The starting design is an 81-residue minibinder directed at 3-dehydroquinate dehydratase. It sits with one strand paired against a strand of the enzyme and its first helix lying along one of the enzyme's helices.

Target sequence: MSSTILVIHGPNLNLLGKREPEVYGHLTLDNINRQLIAQAEQASITLDTFQSNWEGAIVDRIHQAQTEGVKLIIINPAALTHTSVALRDALLGVAIPFIEVHLSNVHAREAFRHHSYLSDKAIGVICGLGAKGYSFALDYAIEKIQPSNPN

Starting binder: HKKERFIIEAKKKKKKKNATVYIYRDLDEDGKSSFYVKIGDKIIIVGRDFDESLEKLIIKILKSLGFEAEIKELKKEFKKN

The two are predicted to dock like this:
């Protein structure tokens, strides 16, 4: 019965730090994941990470999260943000609360990036903080799942 | 759609530089509210509840940007229609 947070990275995020570091930053996805695991460990929370370029693999990982007793999902869905009803339905179907993260401000980009299939159901959305957006999302997630302050 | 606007002033420590944080409360068609927190042009935080956890997150972000953060809820009543 451990508290568990799952971090999901969508398509192409495996290229962070390797592709256009002037645009997306120099941290690799592995660097981000290691930092998040360490941050969670400081709060005595087990954190797992997952990345796929395949929509179906992400859907299956979300289903497995329910079986594993994951308490909260942090997800950067990448392009699936704007295209995937399947991802939306998977998150709603397992009923695990989730925080949506984007490295850039998607609302300042192309018009098709303004719509998210997830944002209306996420417990929070963080855009425009680069890799630190994950760390801040995790701070919020830890606050939400720890019984340190009964509201 | 109904919108409420709150202004949070944040000051840079030792520099007296201000940052304006806008909080918008918006109601969707089902009557559910969302709180949009905008810091400059690039940082957007959206939460469904404006509670202590969201306030702590906003303060942490402002501090990471170099501001001494104070959050006051200021209701600006003007409606632009």
């Amino acid at each position: 019965m451990s508290s568990t947070i799952l971090v999901i990275h969508g398509p192409n995020l495996n290229l962070l730090g390797k592709r256009e570091p002037e645009v997306y930053g120099h941290l690799t996805l592995d660097n981000i994941n290691r930092q998040l695991i360490a941050q969670a460990e400081q709060a005595s929370i087990t954190l797992d990470t997952f990345q796929s370029n395949w929509e179906g693999a992400i859907v299956d990982r979300i289903h497995q999260a329910q079986t594993e007793g994951v308490k909260l999902i942090i997800i950067n869905p990448a392009a699936l943000t704007h295209t995937s009803v399947a991802l939306r339905d998977a998150l709603l179907g397992v009923a695990i609360p989730f925080i949506e993260v984007h490295l850039s401000n998607v609302h300042a980009r192309e018009a098709f990036r303004h719509h998210s299939y997830l944002s209306d159901k996420a417990i929070g959305v963080i855009c425009g903080l680069g890799a630190k957006g994950y760390s801040f999302a995790l701070d919020y997630a830890i606050e939400k799942i720890q019984p340190s302050n009964p509201n | 759609h109904k919108k409420e606007r709150f202004i949070i002033e944040a000051k840079k420590k030792k520099k007296k530089k201000n940052a304006t944080v806008y909080i918008y409360r918006d109601l969707d068609e089902d009557g559910k509210s969302s709180f949009y927190v905008k810091i400059g042009d690039k940082i957007i935080i959206v939460g469904r509840d404006f509670d202590e956890s969201l306030e702590k997150l906003i303060i942490k972000i402002l501090k990471s940007l170099g501001f001494e953060a104070e959050i006051k809820e200021l209701k600006k009543e003007f409606k632009k229609n």

Every structure and every verdict on binding here is computed, and none comes from experiment. All mutations are in the binder, and every residue numbered above 100 belongs to the target.

On the binder's fourth strand, Ile44 and Val46 form backbone hydrogen bonds with the target's Cys127 and Val125. In the flanking loops, Asp41 hydrogen-bonds to Asn105 and Arg48 to the backbone of Asp120. Along the binder's helix, Ser53, Leu57, Ile61 and Ser64 cover a hydrophobic stretch formed by the target's Tyr140, Phe136 and Leu129. Salt bridges join the binder's Asp51, Lys56 and Lys60 to Lys144, Glu143 and Asp139, respectively.

Each mutant is made from the best design so far, the incumbent, and compared with it.

## Mutant 1

Which direction does predicted affinity move with Ile44Leu, Glu52Lys and Leu54Gln?

Downward, so the starting design stays. The mutant has no reliable pose from which to read contacts. In the incumbent, Ile44 pairs with the target's Cys127, Glu52 has no steady partner, and Leu54 grazes Tyr140. A polar glutamine may suit that aromatic neighbour poorly, but the effects of the three mutations cannot be separated.

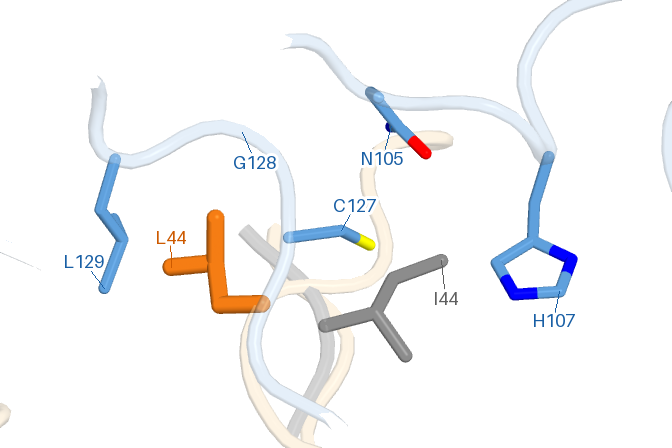
Ile44Leu near the target's Asn105, Cys127 and Leu129, with the old side chain in gray, the new one in orange and target residues in blue. Only one of the repeated predictions is pictured each time, with dashes for its possible hydrogen bonds; the description keeps to bonds found in a majority of the models.

## Mutant 2

Make a call on Glu52Ser with Lys60Arg: keep, cut or indifferent?

Indifferent; predicted binding is about flat, and the incumbent stays. Helix position 52 has no steady target contact before or after. Arg60 preserves the salt bridge to the target's Asp139, though not the lysine's packing against it, which suggests that either positive side chain can serve here.

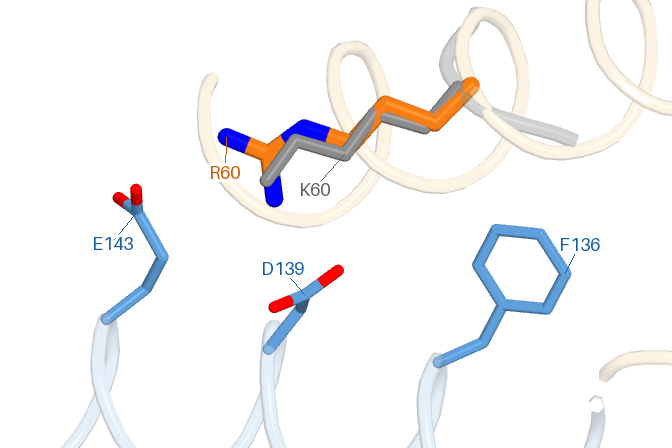
Lys60Arg beside the target's Phe136, Asp139 and Glu143.

## Mutant 3

Do Lys42Arg, Ile44Ser and Glu52Tyr compromise predicted binding relative to the incumbent?

Yes, they compromise it and are dropped. No dependable pose emerges. Lys42 only brushes the target's Asn105 and Gly128, while Ile44 lies in the paired strand. Serine can make the same backbone bonds but favors a strand less than isoleucine does, making it a plausible, unproven culprit.

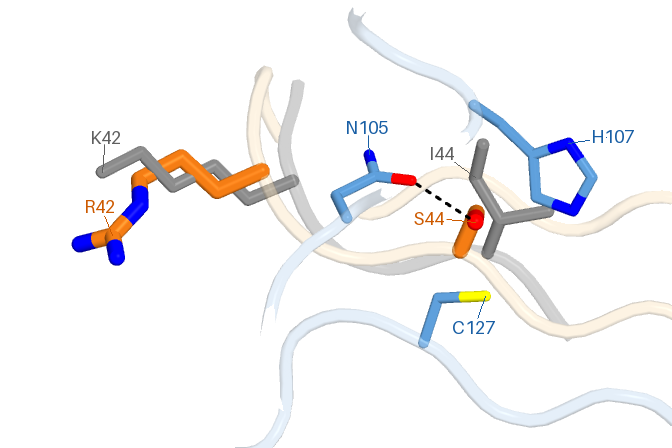
Ile44Ser and Lys42Arg near the target's Asn105, His107 and Cys127.

## Mutant 4

For the mutant with Asp51Glu, Ser53Lys and Lys60Ala, what is the direction of any change in predicted binding?

Downward: it deteriorates, and the incumbent stands. The mutant's placement is uncertain, so any explanation rests on the old contacts. Alanine cannot replace Lys60's salt bridge to the target's Asp139, lysine puts a long, charged chain where Ser53 meets Tyr140, and glutamate lengthens the acid that pairs with Lys144. Any of these could contribute.

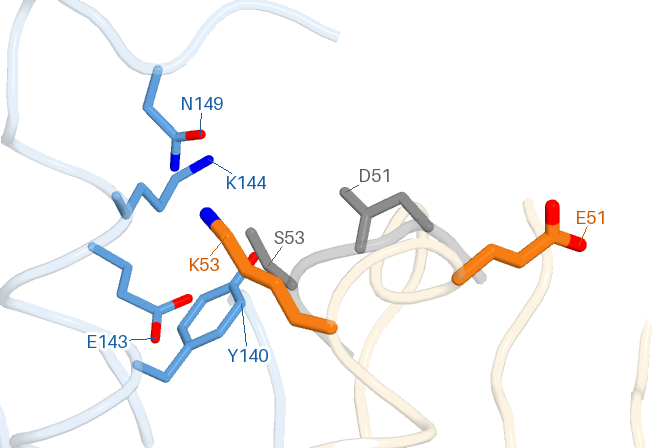
Ser53Lys and Asp51Glu with the target's Tyr140, Glu143 and Lys144.

## Mutant 5

Which way does predicted affinity move with Asp41Glu, Lys42Ala and Glu52Asp?

Nowhere; it stays roughly put, and nothing is adopted. Glu41 keeps the hydrogen bond to the target's Asn105, which uses the binder's backbone and so needs no particular side chain. Ala42 brushes Asn105 and Gly128 as the lysine did, and now Cys127 too. Asp52 remains without a steady partner.

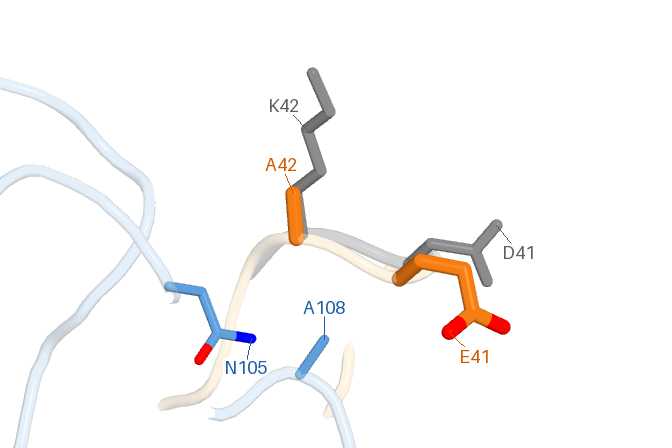
Lys42Ala and Asp41Glu near the target's Asn105 and Ala108.

## Mutant 6

What is the call on Asp51His: keep, cut or indifferent?

Cut; predicted binding worsens, and the mutant cannot be placed with confidence. Asp51, in the loop before the helix, forms a salt bridge with the target's Lys144, and histidine has no negative charge to offer. This lone mutation shows that the position matters. Charge is a likely reason, though reach may count too, since glutamate also appeared in a losing mutant.

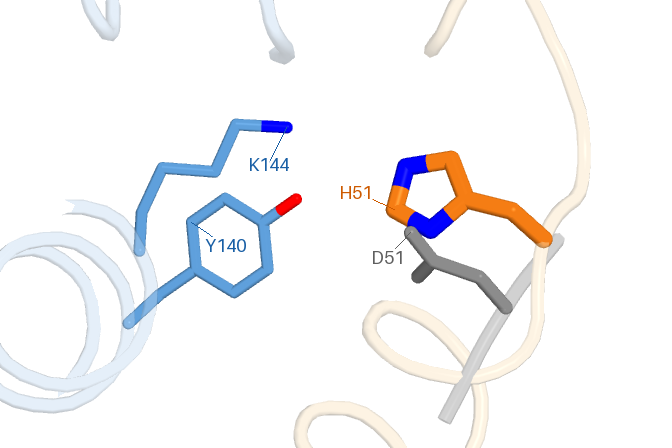
Asp51His beside the target's Tyr140 and Lys144.

## Mutant 7

Does Ser53Ala compromise predicted binding relative to the incumbent?

No, it is a large improvement, and this mutant becomes the incumbent. Ser53 rested against the target's Tyr140. Ala53 nestles against Tyr140, Glu143 and Lys144, and the binder's Leu57 gains contact with Ile126. Removing the hydroxyl probably lets the helix sit more snugly without burying a polar group, and alanine also favors helical structure.

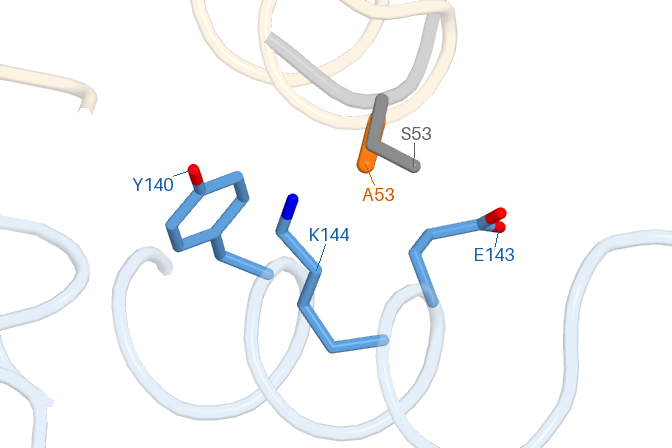
Ser53Ala among the target's Tyr140, Glu143 and Lys144.

## Mutant 8

With Ile45Met, Asp51Tyr and Ala53His, in which direction does predicted binding change, if at all?

Sharply downward, with no trustworthy pose, so the mutations are discarded. Tyrosine removes the charge that paired with the target's Lys144, and histidine brings a ring into the close fit around Ala53. Both are likely liabilities, though neither is isolated here. Ile45 had only slight contact with Val125 and Ile126.

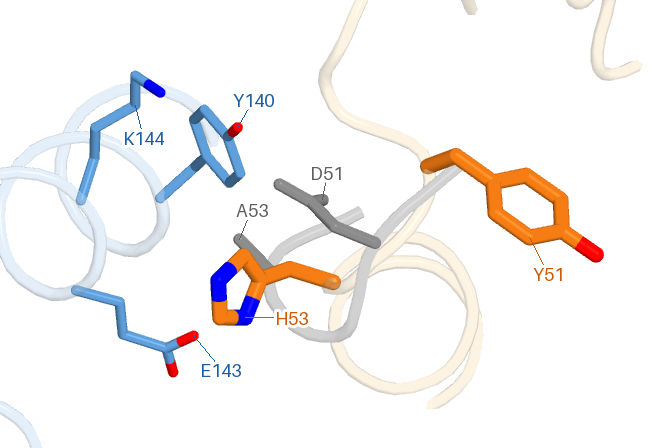
Ala53His and Asp51Tyr with the target's Tyr140, Glu143 and Lys144.

## Mutant 9

Where does predicted affinity go with Ile44Pro, Leu54Asn and Ile61Ser?

Far downward, and the incumbent holds. No convincing pose is found. In the incumbent, Ile44 lies against the target's Asn105 and His107 and pairs with Cys127, but proline lacks the backbone NH used in strand pairing. Serine gives up the hydrophobic bulk that Ile61 sets against Leu129 and Phe136, and asparagine makes position 54 polar beside Tyr140. Both strand and helix may suffer.

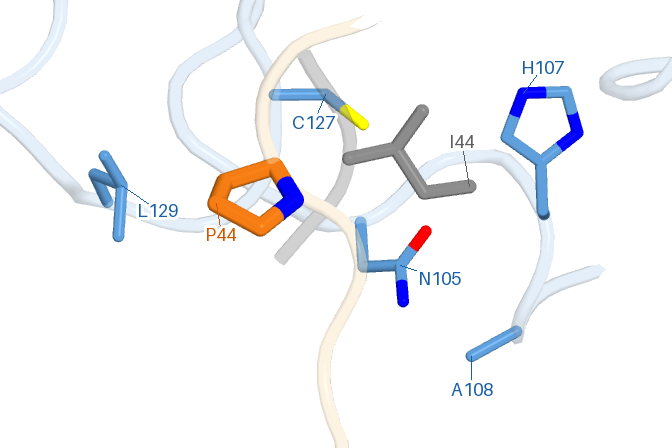
Ile44Pro near the target's Asn105, His107, Cys127 and Leu129.

## Mutant 10

Keep, cut or indifferent: what is the verdict on Lys38Arg with Arg48Gly?

Cut; predicted binding is much worse and the pose becomes uncertain. Lys38, on the third strand, has no steady target contact. Arg48 hydrogen-bonds to the backbone of the target's Asp120 and pairs backbone to backbone with Ile123. Glycine removes that side chain and loosens the loop, so it is the likelier cause, although it is not tested alone.

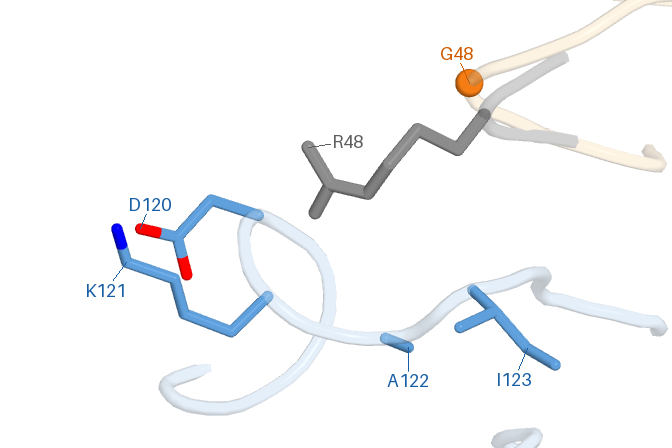
Arg48Gly beside the target's loop from Asp120 to Ile123.

## Mutant 11

Is predicted binding compromised by Lys42Gln, Ile45Leu and Glu52Arg?

No, it improves, and all three pass into the new incumbent. Gln42 brushes the target's Ala108 in place of Asn105, Cys127 and Gly128. Leu45 keeps a light touch on Val125 and Ile126, Arg52 just reaches Asn149, and the binder's Ile43 loses its packing against Leu129. These small shifts do not explain the gain, and no one mutation can claim it.

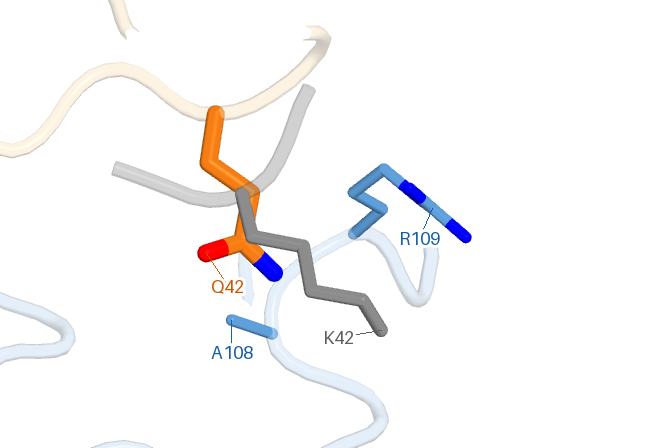
Lys42Gln near the target's Ala108 and Arg109, with the earlier binder superposed on the mutant's pose.

## Mutant 12

For Asp30Glu with Leu45Gln, what is the direction of any predicted change in binding?

Steeply downward, so the incumbent remains. The mutant has no well-defined pose. Asp30 is a loop residue with no steady target contact, while Leu45 lightly touches the target's Val125 and Ile126. A polar amide may be unwelcome in these nonpolar surroundings. Polarity cannot be the only possible problem here, since methionine also appeared in a losing mutant, though alongside other suspects.

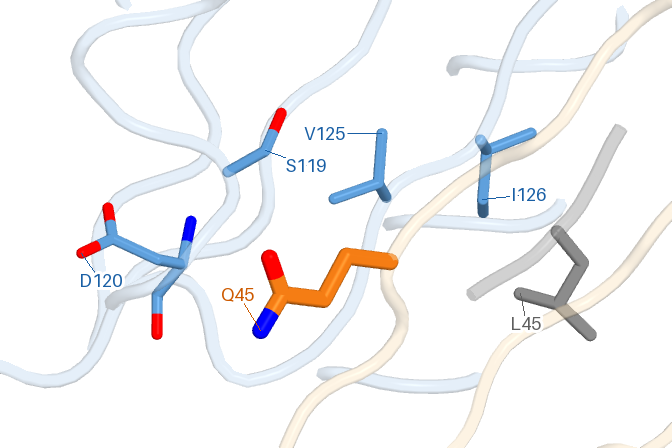
Leu45Gln near the target's Ser119, Asp120, Val125 and Ile126, with the mutant superposed on the earlier design's pose.

## Mutant 13

Which direction does predicted affinity take with Asp41Met, Ile43Leu and Ile44Glu?

Downward, and by a wide margin, so they are rejected. Without a credible pose, only the old contacts are known: Asp41 by now has no steady partner, Ile43 grazes the target's Cys127, and Ile44 pairs with it. Replacing adjacent isoleucines, whose branched side chains favor strands, may weaken the pairing, as may introducing a charge.

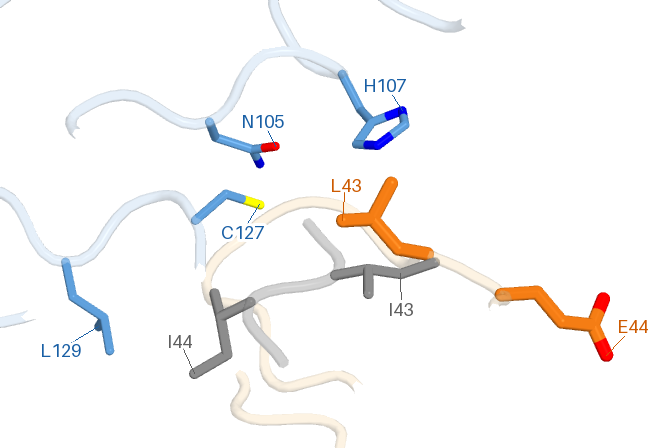
Ile43Leu and Ile44Glu near the target's Asn105, His107, Cys127 and Leu129.

## Mutant 14

Make a call on Ile44Leu, Lys56Tyr and Lys60Asn: keep, cut or indifferent?

Cut; predicted binding worsens greatly. Leu44 retains the backbone bond to the target's Cys127 and adds packing against Leu129. Tyr56, however, loses all the lysine's contacts, including the salt bridge to Glu143 and a hydrogen bond to Ser148. Asn60 still meets Phe136 but gives up Asp139, and the binder's Ala53 loses touch with Lys144. The missing salt bridges are the most natural explanation, though leucine is not cleared.

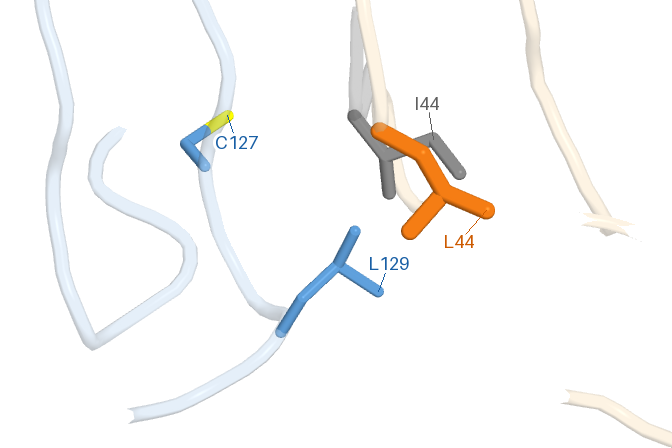
Ile44Leu beside the target's Cys127 and Leu129.

## Mutant 15

Do Leu54Phe and Ser64Tyr compromise predicted binding against the incumbent?

No, they improve it, and this mutant takes over. Phe54 lies against the target's Tyr140, as the leucine had come to do. Tyr64 keeps the serine's contact with Phe136 and extends to Lys132, while the binder's Leu65 gains Leu129. Meanwhile Lys56 loses its hydrogen bond to Ser148, and Leu57 its contact with Ile126. The rings plausibly cover the hydrophobic face more fully, but the credit belongs to the pair.

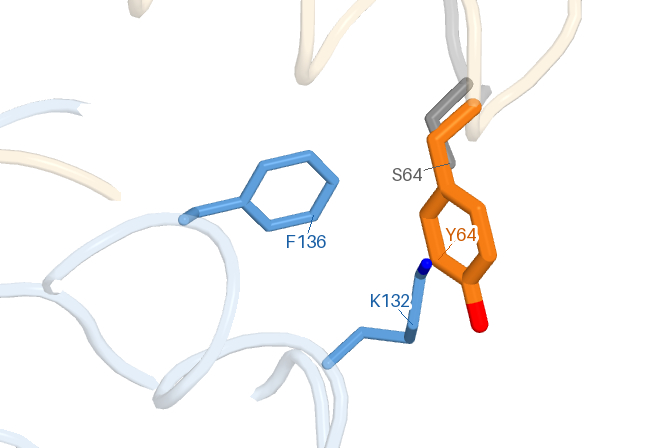
Ser64Tyr beside the target's Lys132 and Phe136.

## Mutant 16

For Asp30Leu, Ile39Val and Lys80Pro, which way does predicted binding change, if it changes?

Downward: it deteriorates, and the incumbent is retained. These positions lie in a loop, the third strand and the second helix, and none has a steady target contact before or after. The contacts therefore do not explain the loss, which might arise within the binder's own fold.

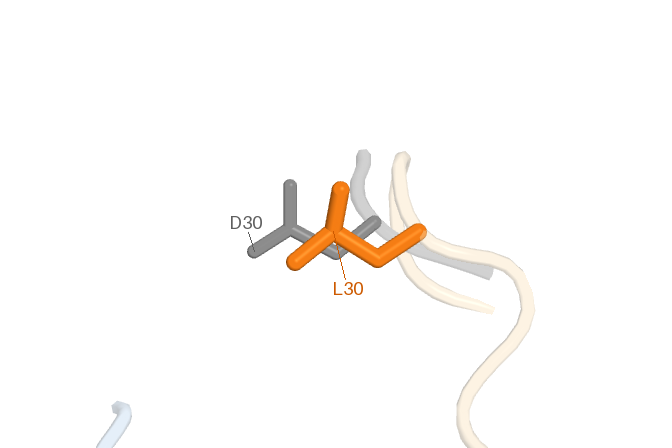
Asp30Leu, with no target residue close enough to be drawn.

## Mutant 17

Which direction does predicted affinity move with Ile44Val, Gly47Ala and Phe67Ile?

Downward, so none is carried forward. Val44 keeps the backbone bond to the target's Cys127 and adds contact with Leu129. Ala47, in the same strand, brushes Tyr140 as well as the glycine's neighbours Ile123 and Gly124, and the binder's Phe54 loses its packing against Tyr140. The added methyl group may crowd that spot. Loop position 67 has no steady target contact either way, though an effect on the fold remains possible.

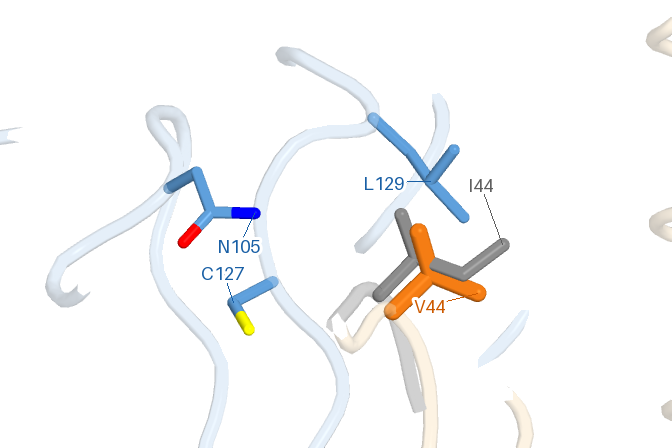
Ile44Val near the target's Asn105, Cys127 and Leu129.

## Mutant 18

What is the call on Ile43Arg: keep, cut or indifferent?

Cut; predicted binding is far worse. Ile43 uses its backbone to hydrogen-bond to the target's Asn105. Arg43 instead hydrogen-bonds to His107 and lies against it, and the binder shifts its pose. The new contacts apparently cannot make up for disturbing the way the strand sits.

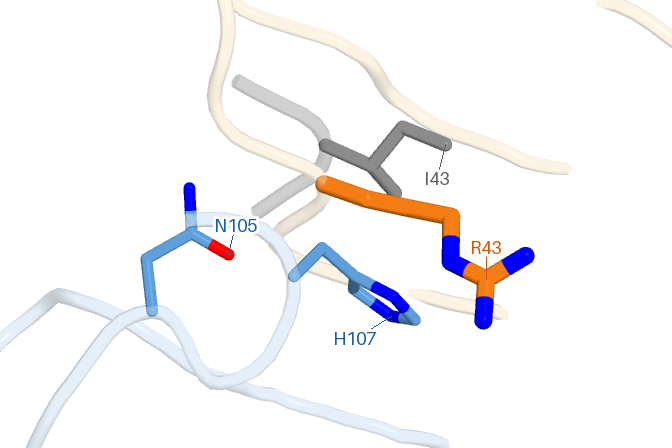
Ile43Arg beside the target's Asn105 and His107.

## The final design and what the target wants

The best design overall is mutant 15, which carries Lys42Gln, Ile45Leu, Glu52Arg, Ser53Ala, Leu54Phe and Ser64Tyr. Its interface is modelled with confidence, and it is predicted to bind far better than the starting design.

Final binder: HKKERFIIEAKKKKKKKNATVYIYRDLDEDGKSSFYVKIGDQIILVGRDFDRAFEKLIIKILKYLGFEAEIKELKKEFKKN

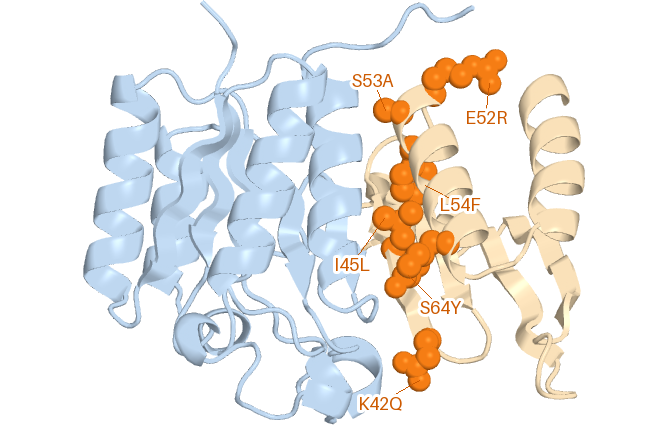
The whole final complex, with the target in pale blue, the binder in pale orange and the side chains that differ from the start as orange spheres.

The predictions favor a binder strand whose positions 44 and 46 pair with the target's Cys127 and Val125. At one end, Gln42 and the backbone of Ile43 hydrogen-bond to Asn105, and at the other Arg48 holds the backbone of Asp120, Ala122 and Ile123. Isoleucine is the safest choice at 43 and 44, with leucine at 45 and glycine at 47. Every mutant altered at 44 fares worse, though always with other mutations present.

On the helix, the predictions favor a small, nonpolar residue at 53, the clearest individual gain. Hydrophobic or aromatic side chains at 54, 57, 61, 64 and 65 cover the target's Tyr140, Phe136, Leu129 and Lys132. Around them, complementary charges are preferred: binder aspartates at 49 and 51 for Lys144, lysine at 56 for Glu143, and lysine or arginine at 60 for Asp139. The binder's Lys32 remains near the like-charged Lys121, a possible weakness that is untested.

The same predictions argue against bulk at 53, polar replacements in the hydrophobic face, proline or added charge in the paired strand at 43 and 44, and giving up Arg48 or the salt bridges.